A methionine on a loop, close to a helical phenylalanine, was the landmark of this site on ImmA, a Zn-dependent M78 family peptidase from Pseudoclavibacter. The binder was a nanobody. None of its versions was made or assayed, so every structure and outcome here is computed.

The target, possibly one domain of the protein: MYDPYEHAQKLGLKIEEARIRTANALLIPEKNLILVRPKLPAVHRRATIAHEIVHFEKMDVGRAPWQEDRADRIAAKRLILPADVLRAERMYEHPELIARELGVPTKYLHAWRQAA

The starting nanobody: QVQLQESGGGLVQAGDSLRLSCAASGRTSSINDVGWFRQAPGKEREFVAGIIWSVGITHYADFVKGRFTISRDNVKNTVYLQMNSLKPEDTAVYYCAARLRLTSSSVPPNDLYWGQGTQVTVSS

The predicted pose of the binder on its target:
Amino acid sequence: MYDPYEHAQKLGLKIEEARIRTANALLIPEKNLILVRPKLPAVHRRATIAHEIVHFEKMDVGRAPWQEDRADRIAAKRLILPADVLRAERMYEHPELIARELGVPTKYLHAWRQAA
Amino acid sequence: QVQLQESGGGLVQAGDSLRLSCAASGRTSSINDVGWFRQAPGKEREFVAGIIWSVGITHYADFVKGRFTISRDNVKNTVYLQMNSLKPEDTAVYYCAARLRLTSSSVPPNDLYWGQGTQVTVSS
Repeated sequence: MYDPYEHAQKLGLKIEEARIRTANALLIPEKNLILVRPKLPAVHRRATIAHEIVHFEKMDVGRAPWQEDRADRIAAKRLILPADVLRAERMYEHPELIARELGVPTKYLHAWRQAA
Repeated sequence: QVQLQESGGGLVQAGDSLRLSCAASGRTSSINDVGWFRQAPGKEREFVAGIIWSVGITHYADFVKGRFTISRDNVKNTVYLQMNSLKPEDTAVYYCAARLRLTSSSVPPNDLYWGQGTQVTVSS
């Protein structure tokens, strides 16, 4: 089971809470640091950290649409197991209910499906 | 300020190995991480491998599939890319790039410090 906090630790990345006006998280790669907005729901916090880890790993400088798409796809593949999707799809038809069952924001279910 | 110089490129045959070097000079104590990128004609520059300077943790693009290894020589301030089982698809100009640590007195660059590149050509 993928844990973004454990992955960040293995990469030498620190995760700290800070007030951020413009986003849910801010990657400061020059400090090996991910800042996360306080009071972010756990589902969103987990996914946003996984997304920022990809930007760090790929040494992304900007946030071009193709870089964001790549980060979403790689994070989705880490966050979502195929067997769990099959189980959730037997329980629900609506994507938002399936994503809730998987413990991810709906956009990551969509990203996972496009990568498969 | 950091300067990077790549070397070790050349013309090889499919299946051969090649070792690229990226020598760092200047304020090398400021380096946070170093990566290798490549750019084939008509394509966008793509990430190949990276190494975090202080701890030596490495990571790779999926297409590498264990064929390439990034490493560092702390004494020489040099990063290597060992490329094994080369394929014609690996033909590209290879660049190293460094990201510097943020100091309390400076605004961080939003860009990487790039070398000039070294050509790798793999014939079939």

Numbering runs sequentially along each chain, not by an antibody scheme. In the starting model, the binder's framework residues Phe37 and Phe47 and its CDR3 residue Arg99 gathered around that methionine, target Met59, while CDR2 lay against target Leu11 and Phe56. Each mutant was built on the best design so far, called the template.

The first mutant, p.Arg99Ile, replaced the CDR3 arginine that rested against target Pro29, Glu30 and Met59. Scoring placed its predicted binding below the template's. The model found no reliable way to dock it. A short, branched isoleucine probably could not reach between the two target loops as arginine had, and it offered no positive charge near target Glu30.

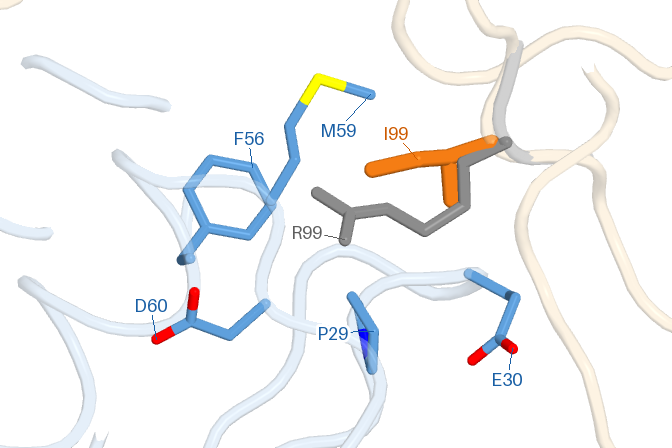
The p.Arg99Ile mutant laid onto the template's pose, with the old side chain gray, the new one orange, and target Pro29, Glu30, Phe56, Met59 and Asp60 blue. Each close-up shows one of several predicted models, with close polar atoms joined by dashes; a bond that most other predictions lack is treated as absent in the text.

In p.Val34Met/p.Leu100Thr, the binder's Val34 in CDR1 had grazed target Met59, and its Leu100 in CDR3 had grazed target Glu30. For this mutant, the predicted strength of binding shrank. No dependable complex emerged, and such light contacts did not explain the loss.

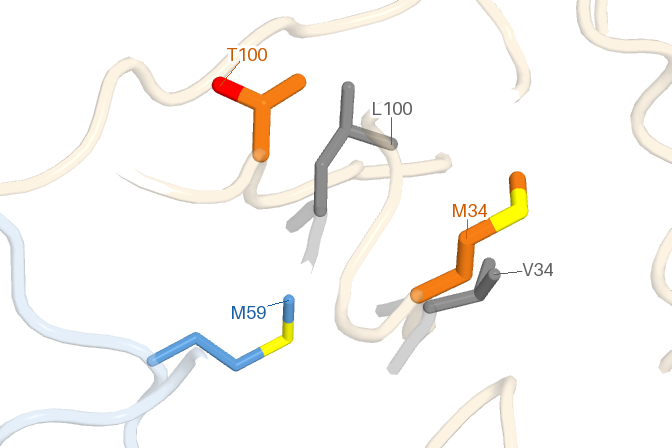
The p.Val34Met/p.Leu100Thr substitutions, with target Met59.

The CDR1 pair p.Asn32Tyr/p.Gly35Ala came next. Binder Asn32 had hydrogen-bonded to the backbone of target Pro29 and to the target's own Asn32 while leaning on target Glu30, and binder Gly35 had just brushed target Met59. According to the prediction, this mutant bound worse than the template. Its placement was uncertain. Tyrosine may have been too long to reproduce the amide's hydrogen bonds, though the alanine could also have contributed.

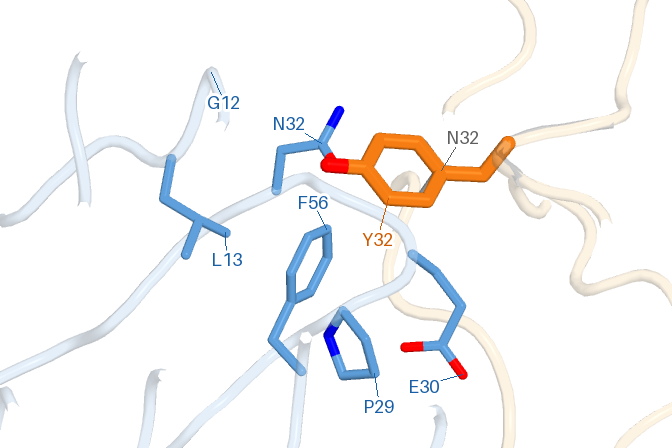
The p.Asn32Tyr substitution overlaid on the template's pose, near target Pro29, Glu30, Asn32 and Phe56.

Before p.Ile52Leu/p.Leu102Phe, Ile52 in CDR2 sat against target Leu11 and Phe56. Leu102 in CDR3 touched target Glu30 and Lys31 and shared a main-chain hydrogen bond with that glutamate. With these substitutions, the modelled binder gripped the target about the same, and the template stayed. Leu52 retained only target Phe56, and Phe102 kept both neighbours without the hydrogen bond. Both positions seemed to tolerate another hydrophobic shape, unless opposing effects had cancelled.

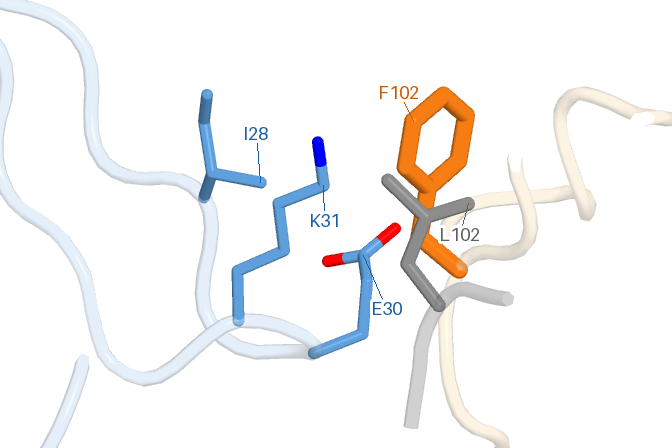
The p.Leu102Phe substitution beside target Ile28, Glu30 and Lys31.

Consider p.Leu112Tyr, which replaced a CDR3 leucine lying against target Val61 and tended to worsen predicted binding. The mutant had no well-defined bound position. Leucine against valine is a simple aliphatic match, which a longer ring with a polar tip may have spoiled.

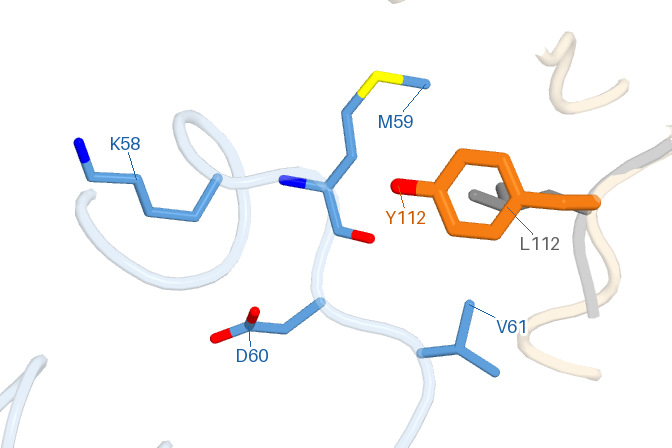
The p.Leu112Tyr mutant placed on the template's pose, with target Lys58, Met59, Asp60 and Val61.

The mutant p.Gly35Asn/p.Leu102Ile changed the binder glycine at the edge of target Met59 and the leucine that met target Glu30 and Lys31. Against the target, it performed worse than the template in the calculation. No trustworthy arrangement was found. Asparagine could have crowded the glycine's space, or the beta-branched isoleucine could have strained the main-chain bond to target Glu30.

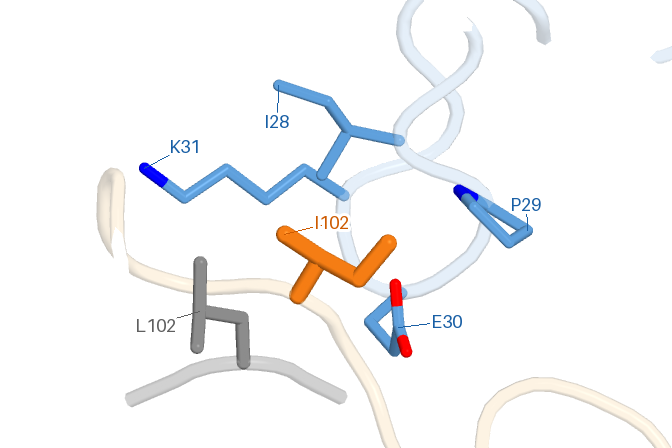
The p.Leu102Ile substitution superimposed on the template's pose, by target Ile28, Pro29, Glu30 and Lys31.

The single substitution p.Gly35Arg altered the same glycine, with its faint contact to target Met59. Scoring put it below the template for predicted binding. It could not be docked with confidence. Since nothing else had changed, position 35 itself appeared sensitive, perhaps because a side chain had little room there.

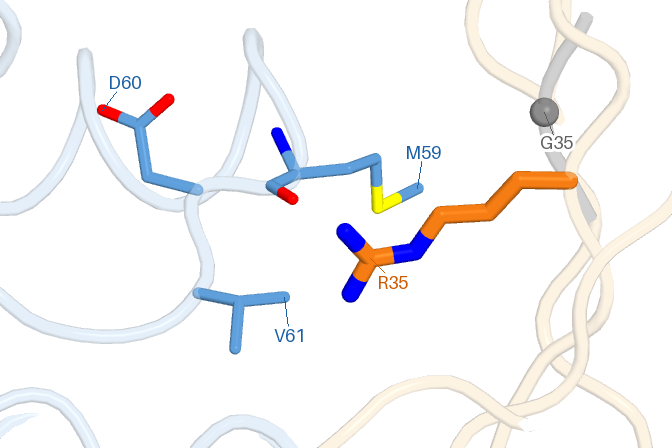
The p.Gly35Arg substitution, with target Met59, Asp60 and Val61.

Next door, p.Val34Phe enlarged a binder valine that had scarcely reached target Met59. For this mutant, the computed strength of binding persisted, and the template was retained. Phe34 still only skimmed the methionine. Elsewhere, binder Ile52 gained contact with target Asn32 and binder Leu112 with target Met59, while the hydrogen bond between the two chains' Asn32 residues disappeared. Bulk at position 34 was apparently tolerable, which cast some suspicion on p.Leu100Thr in the earlier pair.

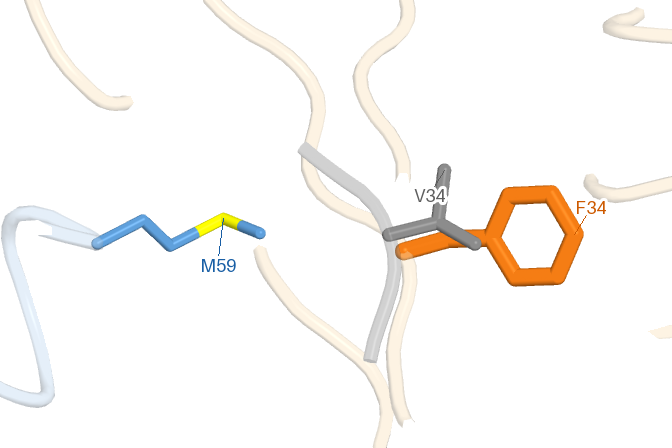
The p.Val34Phe substitution and target Met59.

In CDR2, p.Ile57Phe put a ring where isoleucine had rested on target Leu11. According to the prediction, the mutant bound less well than the template. The model settled on no clear complex. The space beside that helical leucine may have been too tight for an aromatic side chain.

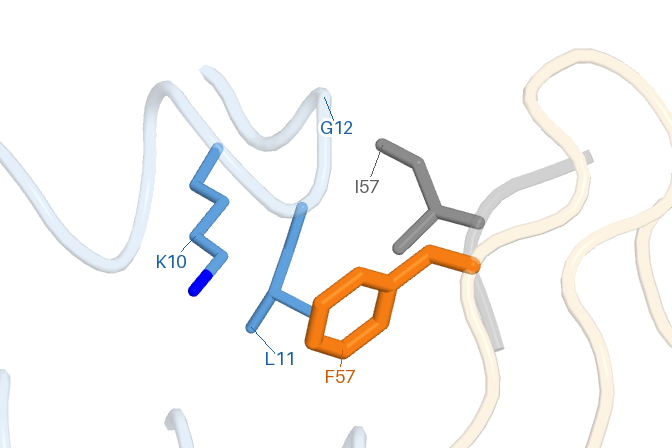
The p.Ile57Phe substitution next to target Lys10, Leu11 and Gly12.

The mutant p.Ile57Val/p.Ser104Gly shortened that same neighbour of target Leu11 and replaced a CDR3 serine that had no lasting target contact. With this pair, the binder was predicted to grip the target better, and it became the template. Val57 still lay on target Leu11, and Gly104 had no steady partner either. Valine may have fitted more easily, or glycine may have relaxed CDR3, but the contacts did not distinguish the two.

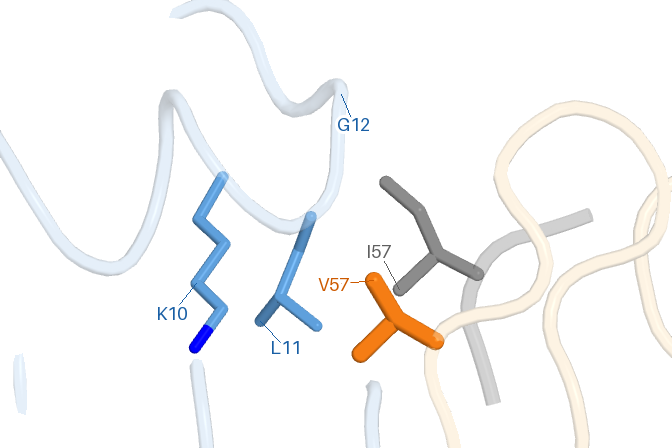
The p.Ile57Val substitution next to target Lys10, Leu11 and Gly12.

Consider next p.Arg99His/p.Asp111Phe. In the new template, binder Arg99 touched target Pro29, Phe56 and Met59 and hydrogen-bonded to the Phe56 backbone, whereas Asp111 in CDR3 had no consistent contact. The pair tended to worsen predicted binding severely. No credible pose remained. Histidine probably lacked arginine's reach, although the phenylalanine's share of the loss was unknown.

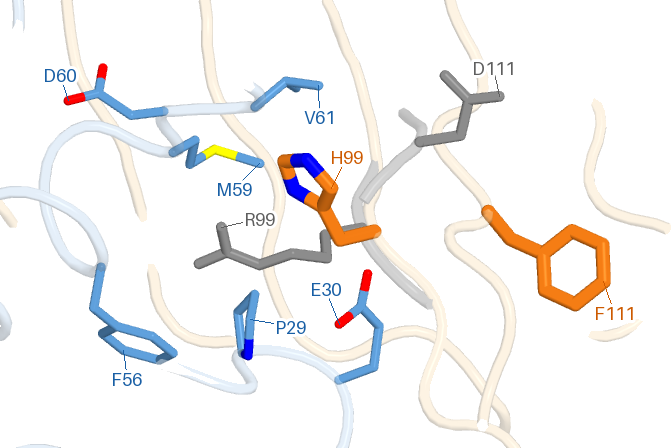
The p.Arg99His/p.Asp111Phe mutant laid onto the template's pose, with target Pro29, Glu30, Phe56 and Met59 to Val61.

Then p.Arg99Ile was tried on this template, removing only the arginine that spanned target Pro29, Phe56 and Met59. Against the target, its predicted performance was far worse than the template's. Once more it lacked a reliable placement. Isoleucine has no side-chain donor for a backbone carbonyl, and the repeated loss suggested that hydrophobicity alone could not do this job.

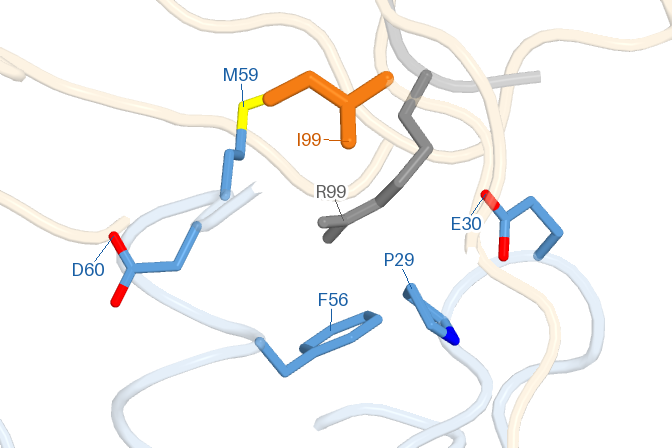
The p.Arg99Ile mutant overlaid on the template's pose, among target Pro29, Glu30, Phe56, Met59 and Asp60.

In p.Gly35Val/p.Val55Trp, both binder residues had made only glancing contacts, Gly35 with target Met59 and Val55 of CDR2 with target Lys10. Scoring placed the mutant's expected binding far below the template's. Its bound geometry was unresolved. The result agreed with a shortage of room at position 35, but the bulky tryptophan could have done harm too.

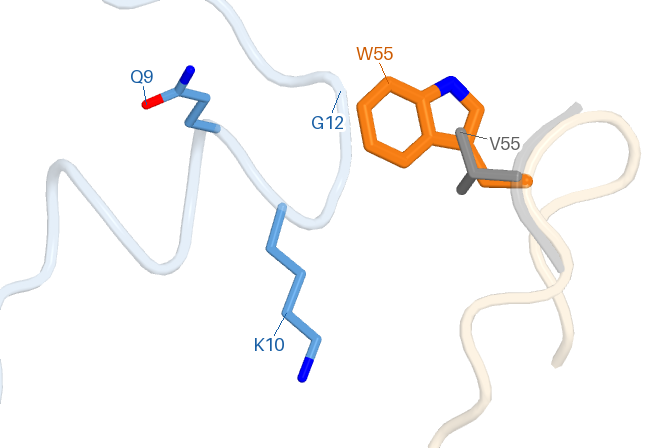
The p.Val55Trp substitution set on the template's pose, near target Gln9, Lys10 and Gly12.

The CDR1 mutant p.Asn32Gly/p.Asp33Asn replaced the asparagine that hydrogen-bonded to target Asn32 and the aspartate that leaned on target Met59. Here the predicted strength of binding shrank sharply. The model gave no convincing complex. Losing the amide at position 32 and loosening the loop was a plausible cause, though neither substitution was examined alone.

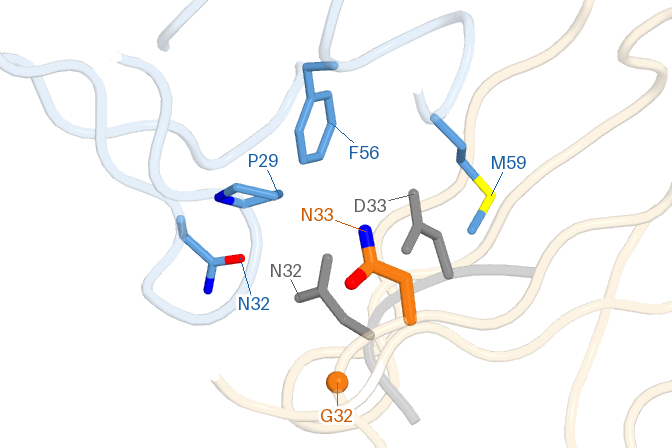
The p.Asn32Gly/p.Asp33Asn substitutions, with target Pro29, Asn32, Phe56 and Met59.

The substitution p.Asp111Lys reversed the charge of a CDR3 residue with no steady target partner. According to the prediction, this mutant bound far better than the template, and it was carried forward. The backbone of Lys111 hydrogen-bonded to target Glu30, and binder Pro108 came to rest on the same glutamate. The new bond was not a side-chain salt bridge, so the effect was probably indirect. Exchanging a negative charge for a positive one may have let CDR3 approach the acidic residue.

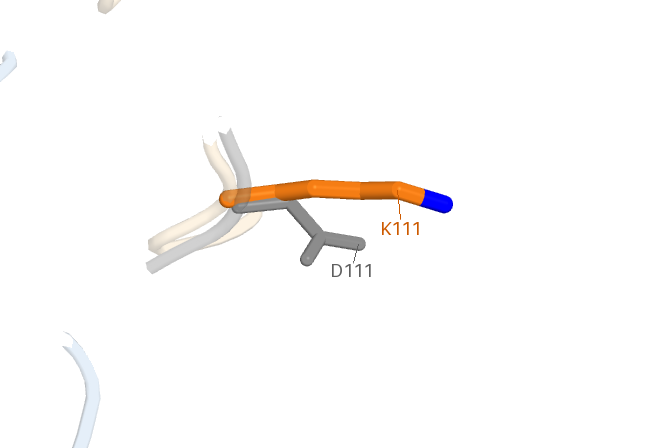
The p.Asp111Lys substitution, with no target residue near enough to be drawn.

Before p.Asp33Gln/p.Ile52Val, binder Asp33 only brushed target Phe56 and Met59, and binder Ile52 touched target Leu11 and Phe56. With this pair, the modelled binder gripped the target far better and became the template. Gln33 lay against target Phe56 and Met59 and hydrogen-bonded to the Phe56 backbone, while Val52 kept only the phenylalanine contact.

The surroundings shifted too. Binder Val55 reached target Leu11, binder Asn32 bonded to the backbone of target Pro29, and binder His59 traded its hydrogen bond with the target Glu57 backbone for one with target Lys58. Binder Phe47 left target Met59, and the backbone of binder Tyr60 released target Lys58. A longer, neutral amide plausibly suited this hydrophobic patch better than a carboxylate, but the credit belonged to the pair.

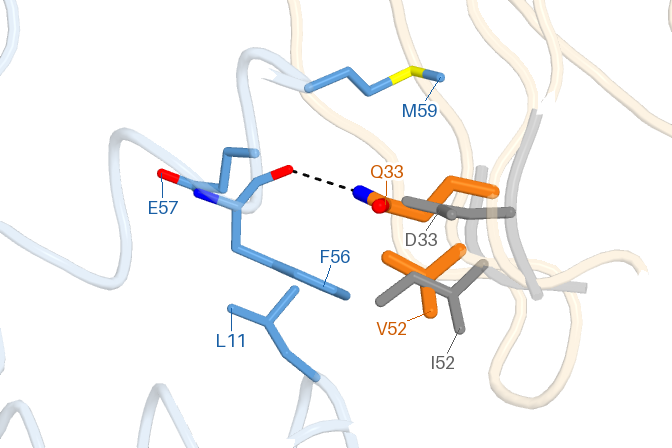
The p.Asp33Gln/p.Ile52Val substitutions, with target Leu11, Phe56, Glu57 and Met59.

Consider p.Val57Thr, which swapped a methyl for a hydroxyl on the binder valine touching target Leu11. It tended to leave predicted binding alone, so the valine stayed. Thr57 touched target Lys10 and Leu11 and hydrogen-bonded to the Lys10 backbone. Binder Val52 gained target Leu11, binder His59 left target Lys58 for a bond to the Glu57 backbone, and binder Arg99 exchanged packing against target Met59 for Glu30. The gains and losses may simply have balanced.

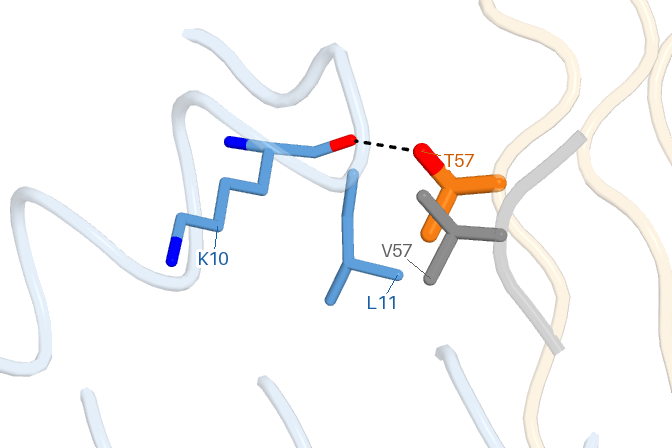
The p.Val57Thr substitution beside target Lys10 and Leu11.

The best design overall carried p.Asp33Gln/p.Ile52Val/p.Ile57Val/p.Ser104Gly/p.Asp111Lys. It was predicted to bind far better than the starting nanobody, with a confidently modelled interface.

Its sequence: QVQLQESGGGLVQAGDSLRLSCAASGRTSSINQVGWFRQAPGKEREFVAGIVWSVGVTHYADFVKGRFTISRDNVKNTVYLQMNSLKPEDTAVYYCAARLRLTGSSVPPNKLYWGQGTQVTVSS

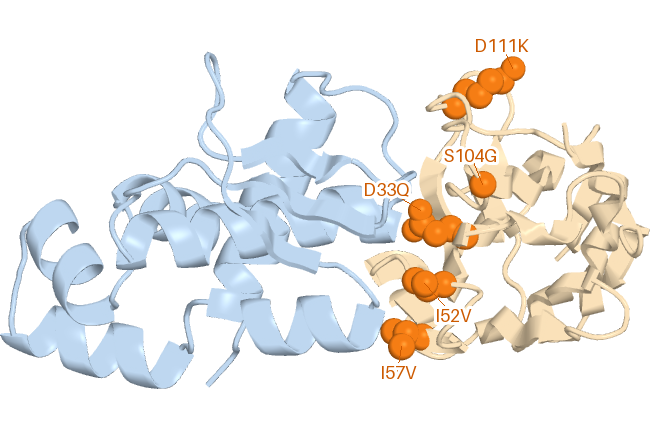
The whole final complex, with the target pale blue, the binder pale orange and the side chains that differ from the start as orange spheres.

For this target, the predictions favored a binder that surrounded target Met59 and Phe56 while hydrogen-bonding to nearby backbone. Binder Arg99 supplied the reach, touching target Pro29 and Met59 and bonding to the backbone of target Met59 and Asp60. Binder Asn32 provided a short amide for target Pro29 and Asn32, and Gln33, introduced with Val52, provided a longer one for target Phe56. Around them, binder Phe37 and Leu112 covered the methionine, and binder Phe47 and His59 met target Lys58.

At the edges, the models favored compact side chains in CDR2, with valines at 52, 55 and 57 facing target Phe56 and Leu11, and threonine about as good at 57. Near target Glu30, which met binder Pro108 and the Leu102 backbone, they strongly preferred lysine to aspartate at binder position 111. They disfavored shortening Arg99, placing phenylalanine at 57 or placing tyrosine at 112. Every mutant that replaced binder Asn32 or Gly35 was also predicted to bind worse, so both looked safest left alone, although only p.Gly35Arg showed this without a second substitution.